The target is a DUF4332 domain-containing protein from a Candidatus Bathyarchaeota archaeon.

Target sequence, possibly a single domain: MEEEKPEVAAPKTFIELTKVKGIGPKWSERLRNAGVNSADELAKCNSKELAEKLGVSEKIVSRWIRNANEIVANK

Starting minibinder sequence: MSEKLIEFFAKKFRKEGKEFMEEFGEDFKESGWSKKEFLFFFAAIVDEKEGLNLSDEEIEELADELLKIIFN

Backbone model:
Amino acid sequence: MEEEKPEVAAPKTFIELTKVKGIGPKWSERLRNAGVNSADELAKCNSKELAEKLGVSEKIVSRWIRNANEIVANK
Amino acid sequence: MSEKLIEFFAKKFRKEGKEFMEEFGEDFKESGWSKKEFLFFFAAIVDEKEGLNLSDEEIEELADELLKIIFN
Repeated sequence: MEEEKPEVAAPKTFIELTKVKGIGPKWSERLRNAGVNSADELAKCNSKELAEKLGVSEKIVSRWIRNANEIVANK
Repeated sequence: MSEKLIEFFAKKFRKEGKEFMEEFGEDFKESGWSKKEFLFFFAAIVDEKEGLNLSDEEIEELADELLKIIFN
């Protein structure tokens, strides 16, 4: 079982951006255009840098990142 | 939280909220954000534009008060 799952082919490590509270189809597309393709990647982002890149308030991005971290941790 | 500040933000929402709802409201509703979280986002943007330098706690209190005025 484990031997057939390289980390690239493990779908359960890929969490869609739209599962993050506050992110729907529109902002998930904008995040992907900015190079953020999953909740796991979003959880690692710097809130100031991402907010500047997207042109949104850092306060909102910080909440997106916090919510992404909770999902990644399965909580 | 002063009533004048709350009225200022309520006035801004009545004036600009329709466009804001069209731009961001669908995503927030589809993604499971509550009405309070939506108002927090709106207030945070207005705070940044107006240069009021409100804390996250102050913006959260504003969202609570606006929720009572706008959505109920």

Every structure and binding outcome here is a computational prediction, and none comes from an assay.

## Candidate 1: E37R and F40W

The starting binder, our first parent sequence, cannot be placed reliably on the target. Is replacing its helix 2 residues Glu37 and Phe40 with arginine and tryptophan enhancing, neutral or detrimental?

Prediction: Detrimental. Placement remains uncertain, so no contacts explain the drop. Neither mutation is kept.

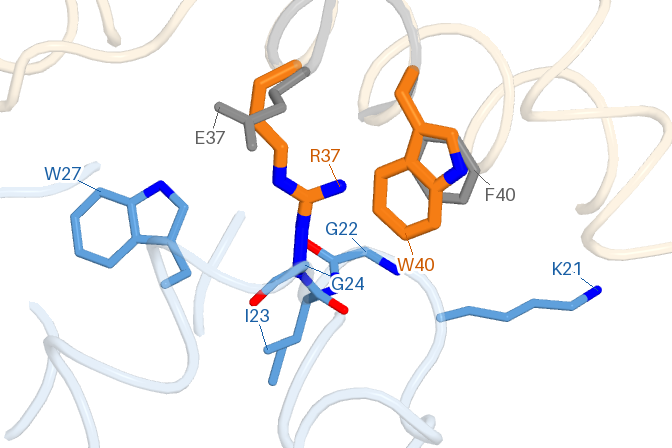
E37R and F40W near target Lys21, Gly22 and Trp27, with the old binder overlaid on the new pose (old side chains gray, new ones orange, target residues blue). The close-ups each come from a single predicted structure, whose polar contacts are dashed; only those that persist from model to model count as bonds in the text.

## Candidate 2: E23D and E48T

E23D shortens an acid in binder helix 1, and E48T removes one from helix 2. Neither glutamate has dependable contacts. Does this candidate gain or lose affinity?

Prediction: Neither; computed affinity is about the same. The binder still has no settled position, and the parent sequence stays.

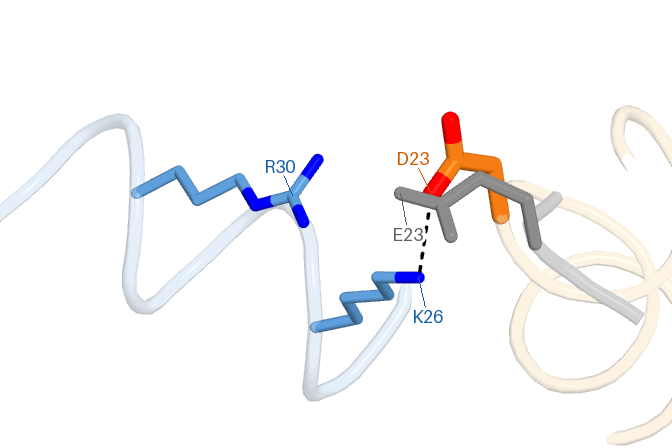
E23D with target Lys26 and Arg30.

## Candidate 3: E48Y and I59V

Binder Glu48 now becomes tyrosine, while Ile59 in helix 3 shrinks to valine. With no reliable contacts to go on, are these a help, a hindrance or neither?

Prediction: A help, and both are carried forward. The binder takes up a definite position, with Tyr48 against target Val56 and Ser57, and Val59 against target Lys59. An aromatic ring may cover that target loop better than an acid, though either mutation could be responsible.

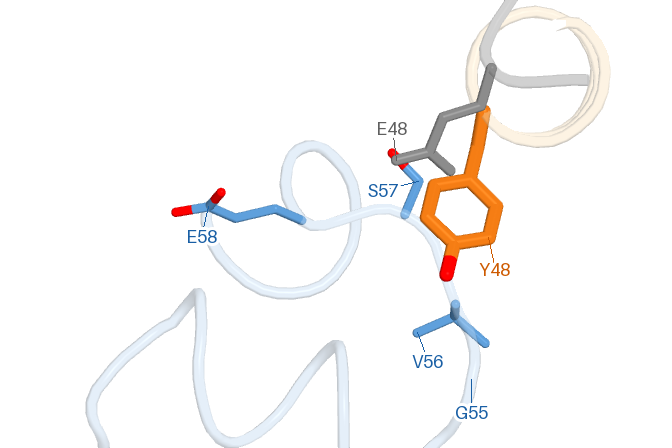
E48Y beside the target stretch from Gly55 to Glu58.

## Candidate 4: A44F

Ala44, in binder helix 2, rests against target Ile60. How would you classify the effect of a much bigger hydrophobic side chain here?

Prediction: Strongly detrimental, so alanine stays. The binder loses its defined placement, probably because there is room for a methyl group here but not for a ring.

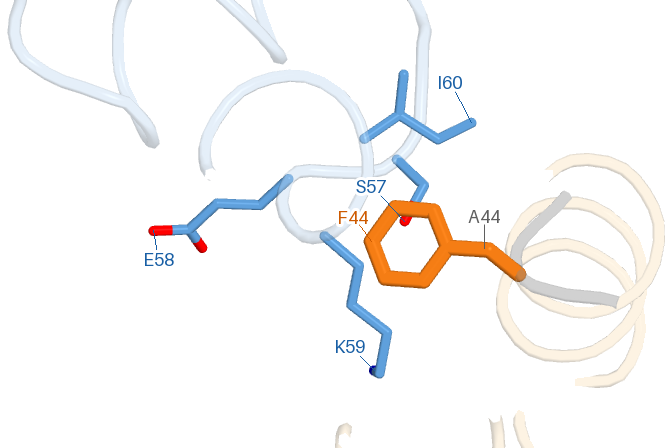
A44F overlaid on the earlier design's pose, beside target Ser57 through Ile60.

## Candidate 5: S31M

Ser31, in binder helix 1, lies against target Gly22. Does methionine gain or lose affinity?

Prediction: It loses modelled affinity and is dropped. Placement again becomes uncertain. Glycine lets a partner come close to the backbone, and a long side chain likely obstructs that approach.

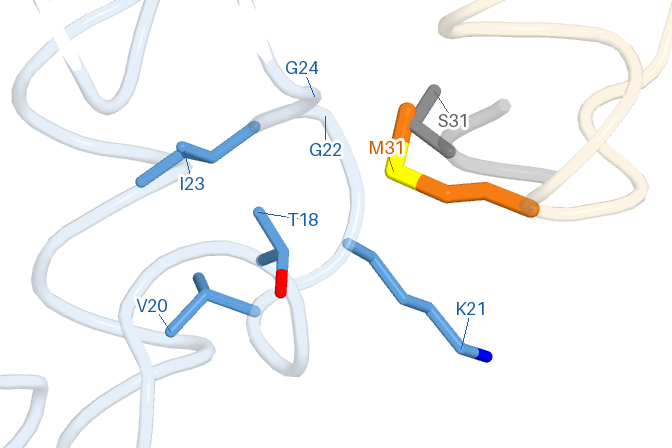
S31M with target Thr18 and the loop from Val20 to Gly24.

## Candidate 6: K15E, F28L and W33A

Lys15 and Phe28 in binder helix 1 make no lasting target contact, whereas Trp33, in a binder loop, leans on target Lys21 and Gly22. What is your verdict on reversing a charge and removing both aromatics?

Prediction: A help, and all three join the parent sequence. Glu15 stays out of contact, Leu28 grazes target Gly22, and Ala33 just reaches target Lys21. Binder Glu23 loses a backbone hydrogen bond to target Lys26, but binder Phe41 gains packing against target Gly22, Arg63 and Trp64. Removing bulk may let that ring settle in, though no single mutation can be credited.

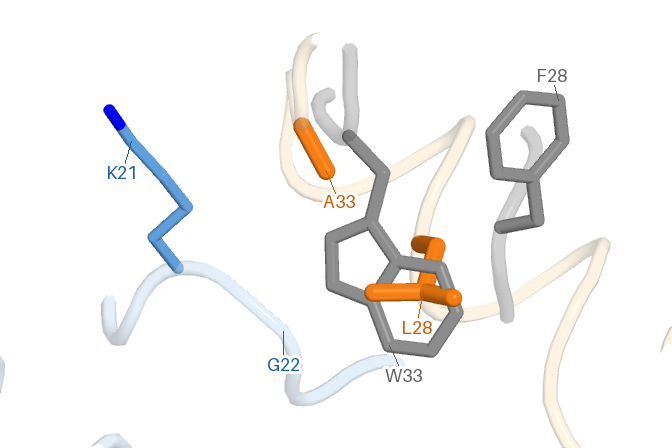
W33A and F28L with target Lys21 and Gly22.

## Candidate 7: F41D

Phe41, in binder helix 2, now touches target Gly22, Ile60, Arg63 and Trp64. Is aspartate in its place enhancing, neutral or detrimental?

Prediction: Neutral, and Phe41 stays. Asp41 keeps the Ile60 contact and forms a salt bridge with Arg63, while binder Glu60 loses its own bridge to that arginine. The new charge pairing plausibly offsets the lost packing.

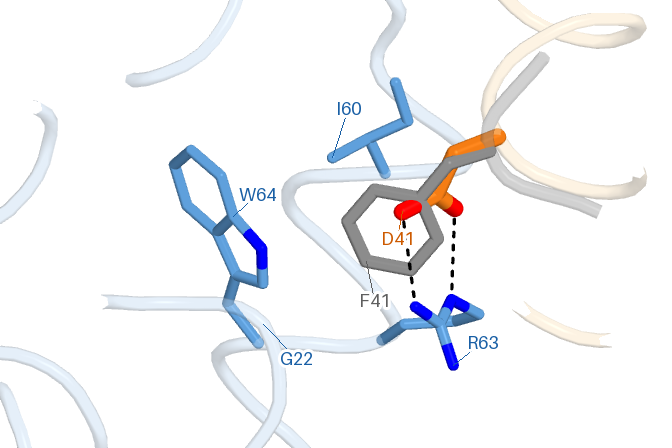
F41D among target Gly22, Ile60, Arg63 and Trp64.

## Candidate 8: E22R and F41L

Glu22, in binder helix 1, makes a backbone hydrogen bond to target Lys26. Is affinity gained or lost when it becomes arginine and the well-packed Phe41 becomes leucine?

Prediction: Expected affinity falls, and both are discarded. Arg22 keeps the bond, but Leu41 touches only target Ile60. Leucine offers neither the ring's reach nor aspartate's charge, which may explain the loss. A positive charge near target Lys26 could also contribute.

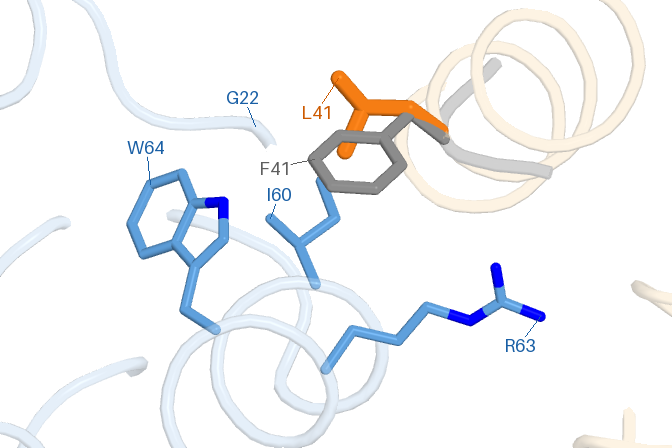
F41L with target Gly22, Ile60, Arg63 and Trp64.

## Candidate 9: E30S and F41D

Glu30, in binder helix 1, rests on target Pro25. Does trimming it to serine help or hinder when aspartate again replaces the Phe41 ring?

Prediction: Neither, really, so the parent sequence stands. Ser30 only brushes target Gly24 and Pro25. Asp41 again touches target Ile60, and both it and binder Glu37 pair with target Arg63 in place of binder Glu60. Since F41D alone is also neutral, Glu30's packing seems to matter little.

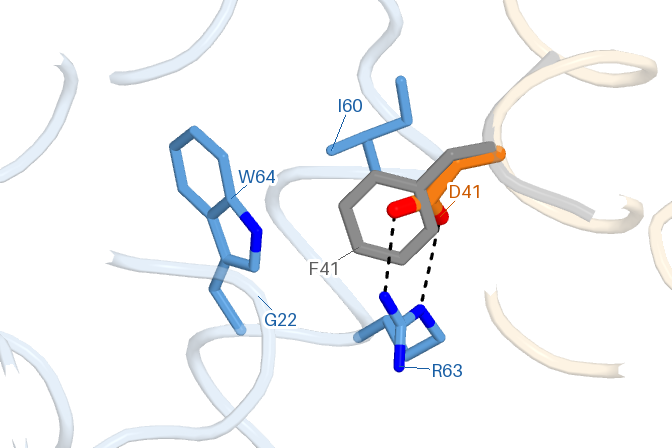
This candidate's F41D with target Gly22, Ile60, Arg63 and Trp64.

## Candidate 10: S55G and E60P

Binder loop residue Ser55 skims target Lys59, and Glu60 in helix 3 forms a salt bridge with target Arg63. How would you classify a switch to glycine and proline?

Prediction: Detrimental, and neither is kept. Gly55 still skims Lys59, but Pro60 has no stable contact. Binder Phe41 also loses Arg63, although binder Glu23 regains its backbone bond to target Lys26. The missing bridge, proline's strain on a helix and a floppier loop are all possible causes.

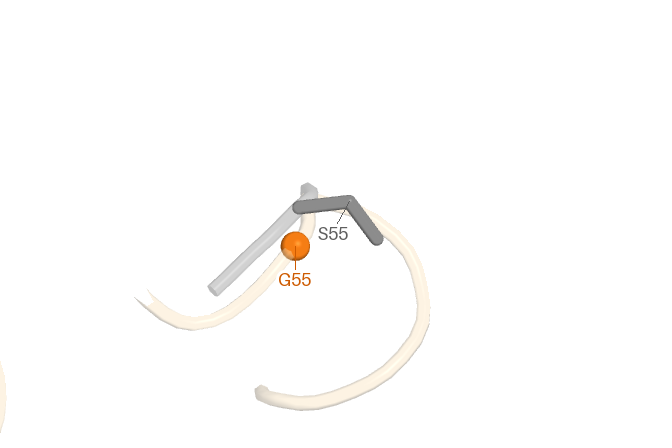
S55G, with no target residue near enough to draw.

## Candidate 11: E37T and D56E

Glu37 in binder helix 2 packs and pairs charges with target Lys21, and Asp56 in helix 3 does the same with target Lys59. Does changing both gain or lose affinity?

Prediction: It gains computed affinity, giving a new parent sequence. Thr37 has no persistent target contact, while Glu56 forms salt bridges with target Arg63 and Arg66. Glutamate's extra reach toward these arginines may outweigh the lost lysine contacts, but neither mutation is tested alone.

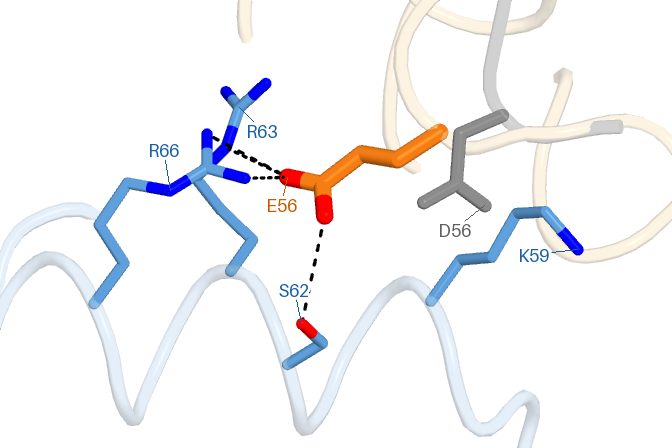
D56E with target Lys59, Ser62, Arg63 and Arg66.

## Candidate 12: I45H and E50L

In binder helix 2, Ile45 sits against target Ile60, and Glu50 has no regular target partner. Are histidine and leucine a help or a hindrance?

Prediction: A help, and both are adopted. His45 hardly reaches Ile60, and Leu50 makes no lasting contact. Binder Asp27 gains packing against target Ile23, but the contacts do not clearly explain the improvement.

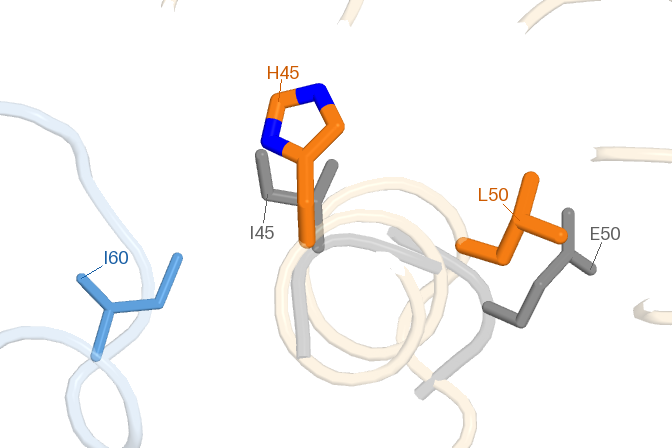
I45H and E50L with target Ile60.

## Candidate 13: E22D, E23N and D47H

Binder Glu22 has its backbone bond to target Lys26. Its neighbor Glu23 packs against target Trp27, makes a backbone hydrogen bond to it, and pairs with target Arg30. Asp47, in binder helix 2, pairs with target Lys59. Is mutating all three enhancing, neutral or detrimental?

Prediction: Detrimental, so the parent sequence is unchanged. Both backbone bonds survive, but the salt bridges give way to a hydrogen bond from Asn23 to Arg30 and packing of His47 against Lys59. Binder Ala44 adds a backbone bond to target Ser57, and binder Glu56 replaces Val59 against target Lys59. Losing acids opposite basic residues is the likely cost.

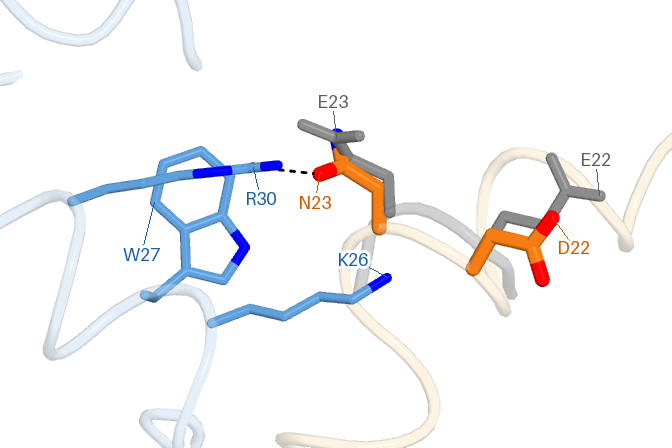
E23N and E22D with target Lys26, Trp27 and Arg30.

## Candidate 14: D27S and S55M

Asp27, in binder helix 1, nestles against target Ile23, Gly24, Lys26 and Trp27, hydrogen bonding to the backbone of Gly24, Lys26 and Trp27. Binder Ser55 grazes target Lys59. Do serine at 27 and methionine at 55 gain or lose affinity?

Prediction: They lose modelled affinity and are set aside. Ser27 keeps only the Gly24 bond, and Met55 still grazes Lys59. Binder Leu28 gains packing on target Gly22 as binder Ser31 loses it, and binder Glu30 leaves target Pro25. Serine's hydroxyl probably cannot replace a carboxylate that accepts hydrogen bonds at the start of a target helix.

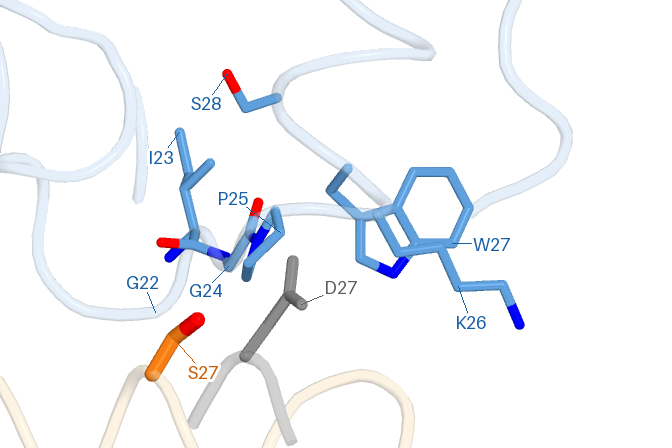
D27S beside the target stretch from Gly22 to Ser28.

## Candidate 15: D27N and Y48A

Binder Asp27 holds that same backbone site, while Tyr48 covers target Gly55, Val56 and Ser57. What is your verdict on swapping the acid for an amide and the ring for a methyl group?

Prediction: A major hindrance, and neither is kept. Asn27 loses steady contact, and Ala48 touches only Ser57. Binder Glu22, Ser31 and Phe40 lose contacts with target Lys26, Lys21 and Lys59 respectively, though binder Ala44 picks up Lys59. Weakening separate anchors together may explain the size of the drop, but their shares are unknown.

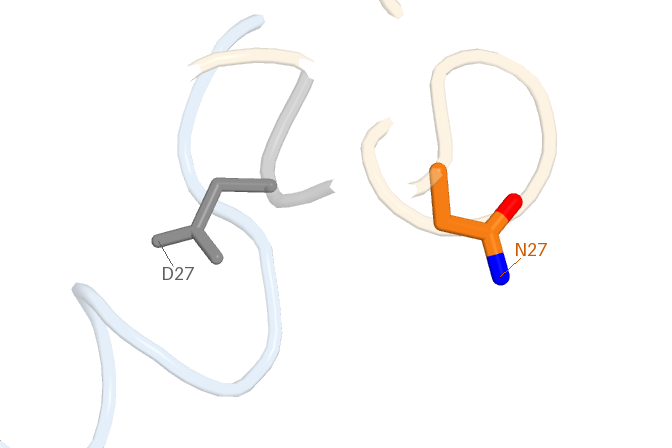
D27N, with the old binder overlaid on the new pose and no target residue near enough to draw.

## Candidate 16: F24W

Phe24, in binder helix 1, contacts target Trp27, Val56 and Ile60. Is a larger aromatic enhancing, neutral or detrimental?

Prediction: Enhancing, and it enters the parent sequence. Trp24 keeps Trp27 and Ile60 and trades Val56 for target Trp64, while binder Glu23 loses its backbone bond to Trp27. This mutation acts alone, and its broader ring likely spans the hydrophobic patch better.

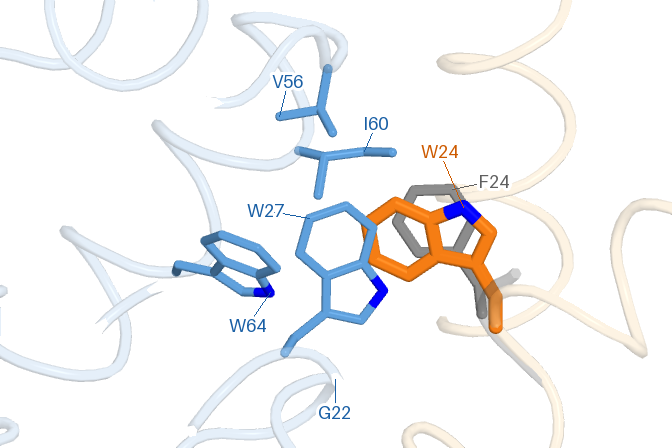
F24W with target Trp27, Val56, Ile60 and Trp64.

## Candidate 17: E22A and W24F

Binder Glu22 makes its backbone bond to target Lys26, and Trp24 touches target Trp27, Ile60 and Trp64. Does shrinking both gain or lose affinity?

Prediction: It loses expected affinity, so the parent sequence stays. Ala22 preserves the bond, and binder Glu23 recovers its backbone bond to Trp27, but Phe24 swaps Trp64 back for target Val56. Undoing F24W probably explains the loss, although E22A may contribute.

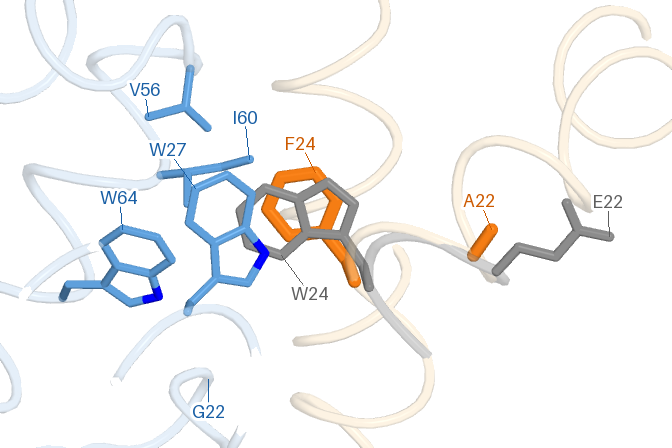
W24F and E22A with target Trp27, Val56, Ile60 and Trp64.

## What this target wants from a binder

The best design is candidate 16, which has a confidently modelled interface and is predicted to bind far better than the start. It carries K15E, F24W, F28L, W33A, E37T, I45H, E48Y, E50L, D56E and I59V.

Final sequence: MSEKLIEFFAKKFREEGKEFMEEWGEDLKESGASKKTFLFFFAAHVDYKLGLNLSEEEVEELADELLKIIFN

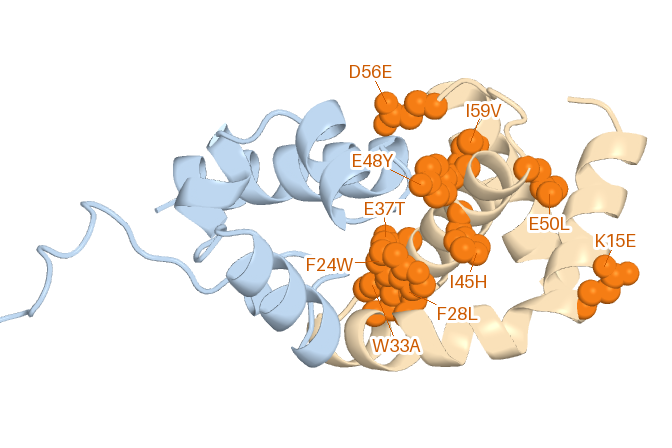
The final complex, with the target pale blue, the binder pale orange and side chains that differ from the start as orange spheres.

The predictions favor aromatic packing around target Trp27, Ile60 and Trp64. Tryptophan at binder position 24 has the clearest support. Phenylalanine suits position 41, although aspartate does about as well, apparently by pairing with target Arg63. Binder Tyr48 covers the target loop from Gly55 to Ser57.

They also favor well-placed acids: binder Asp27 against the target backbone at Gly24, Lys26 and Trp27, Glu23 opposite target Arg30, Asp47 opposite target Lys59, and Glu56 and Glu60 at target Arg63, with Glu56 also reaching target Arg66. Candidates that remove the acid at 23, 27, 47 or 60 fare worse, though each carries other mutations too.

Where the chains come close, the predictions prefer small binder residues, with Ser31 against target Gly22 and Ala44 against target Ile60. They argue against bulk at either position and, less directly, against leucine at 41, alanine at 48 and proline at 60.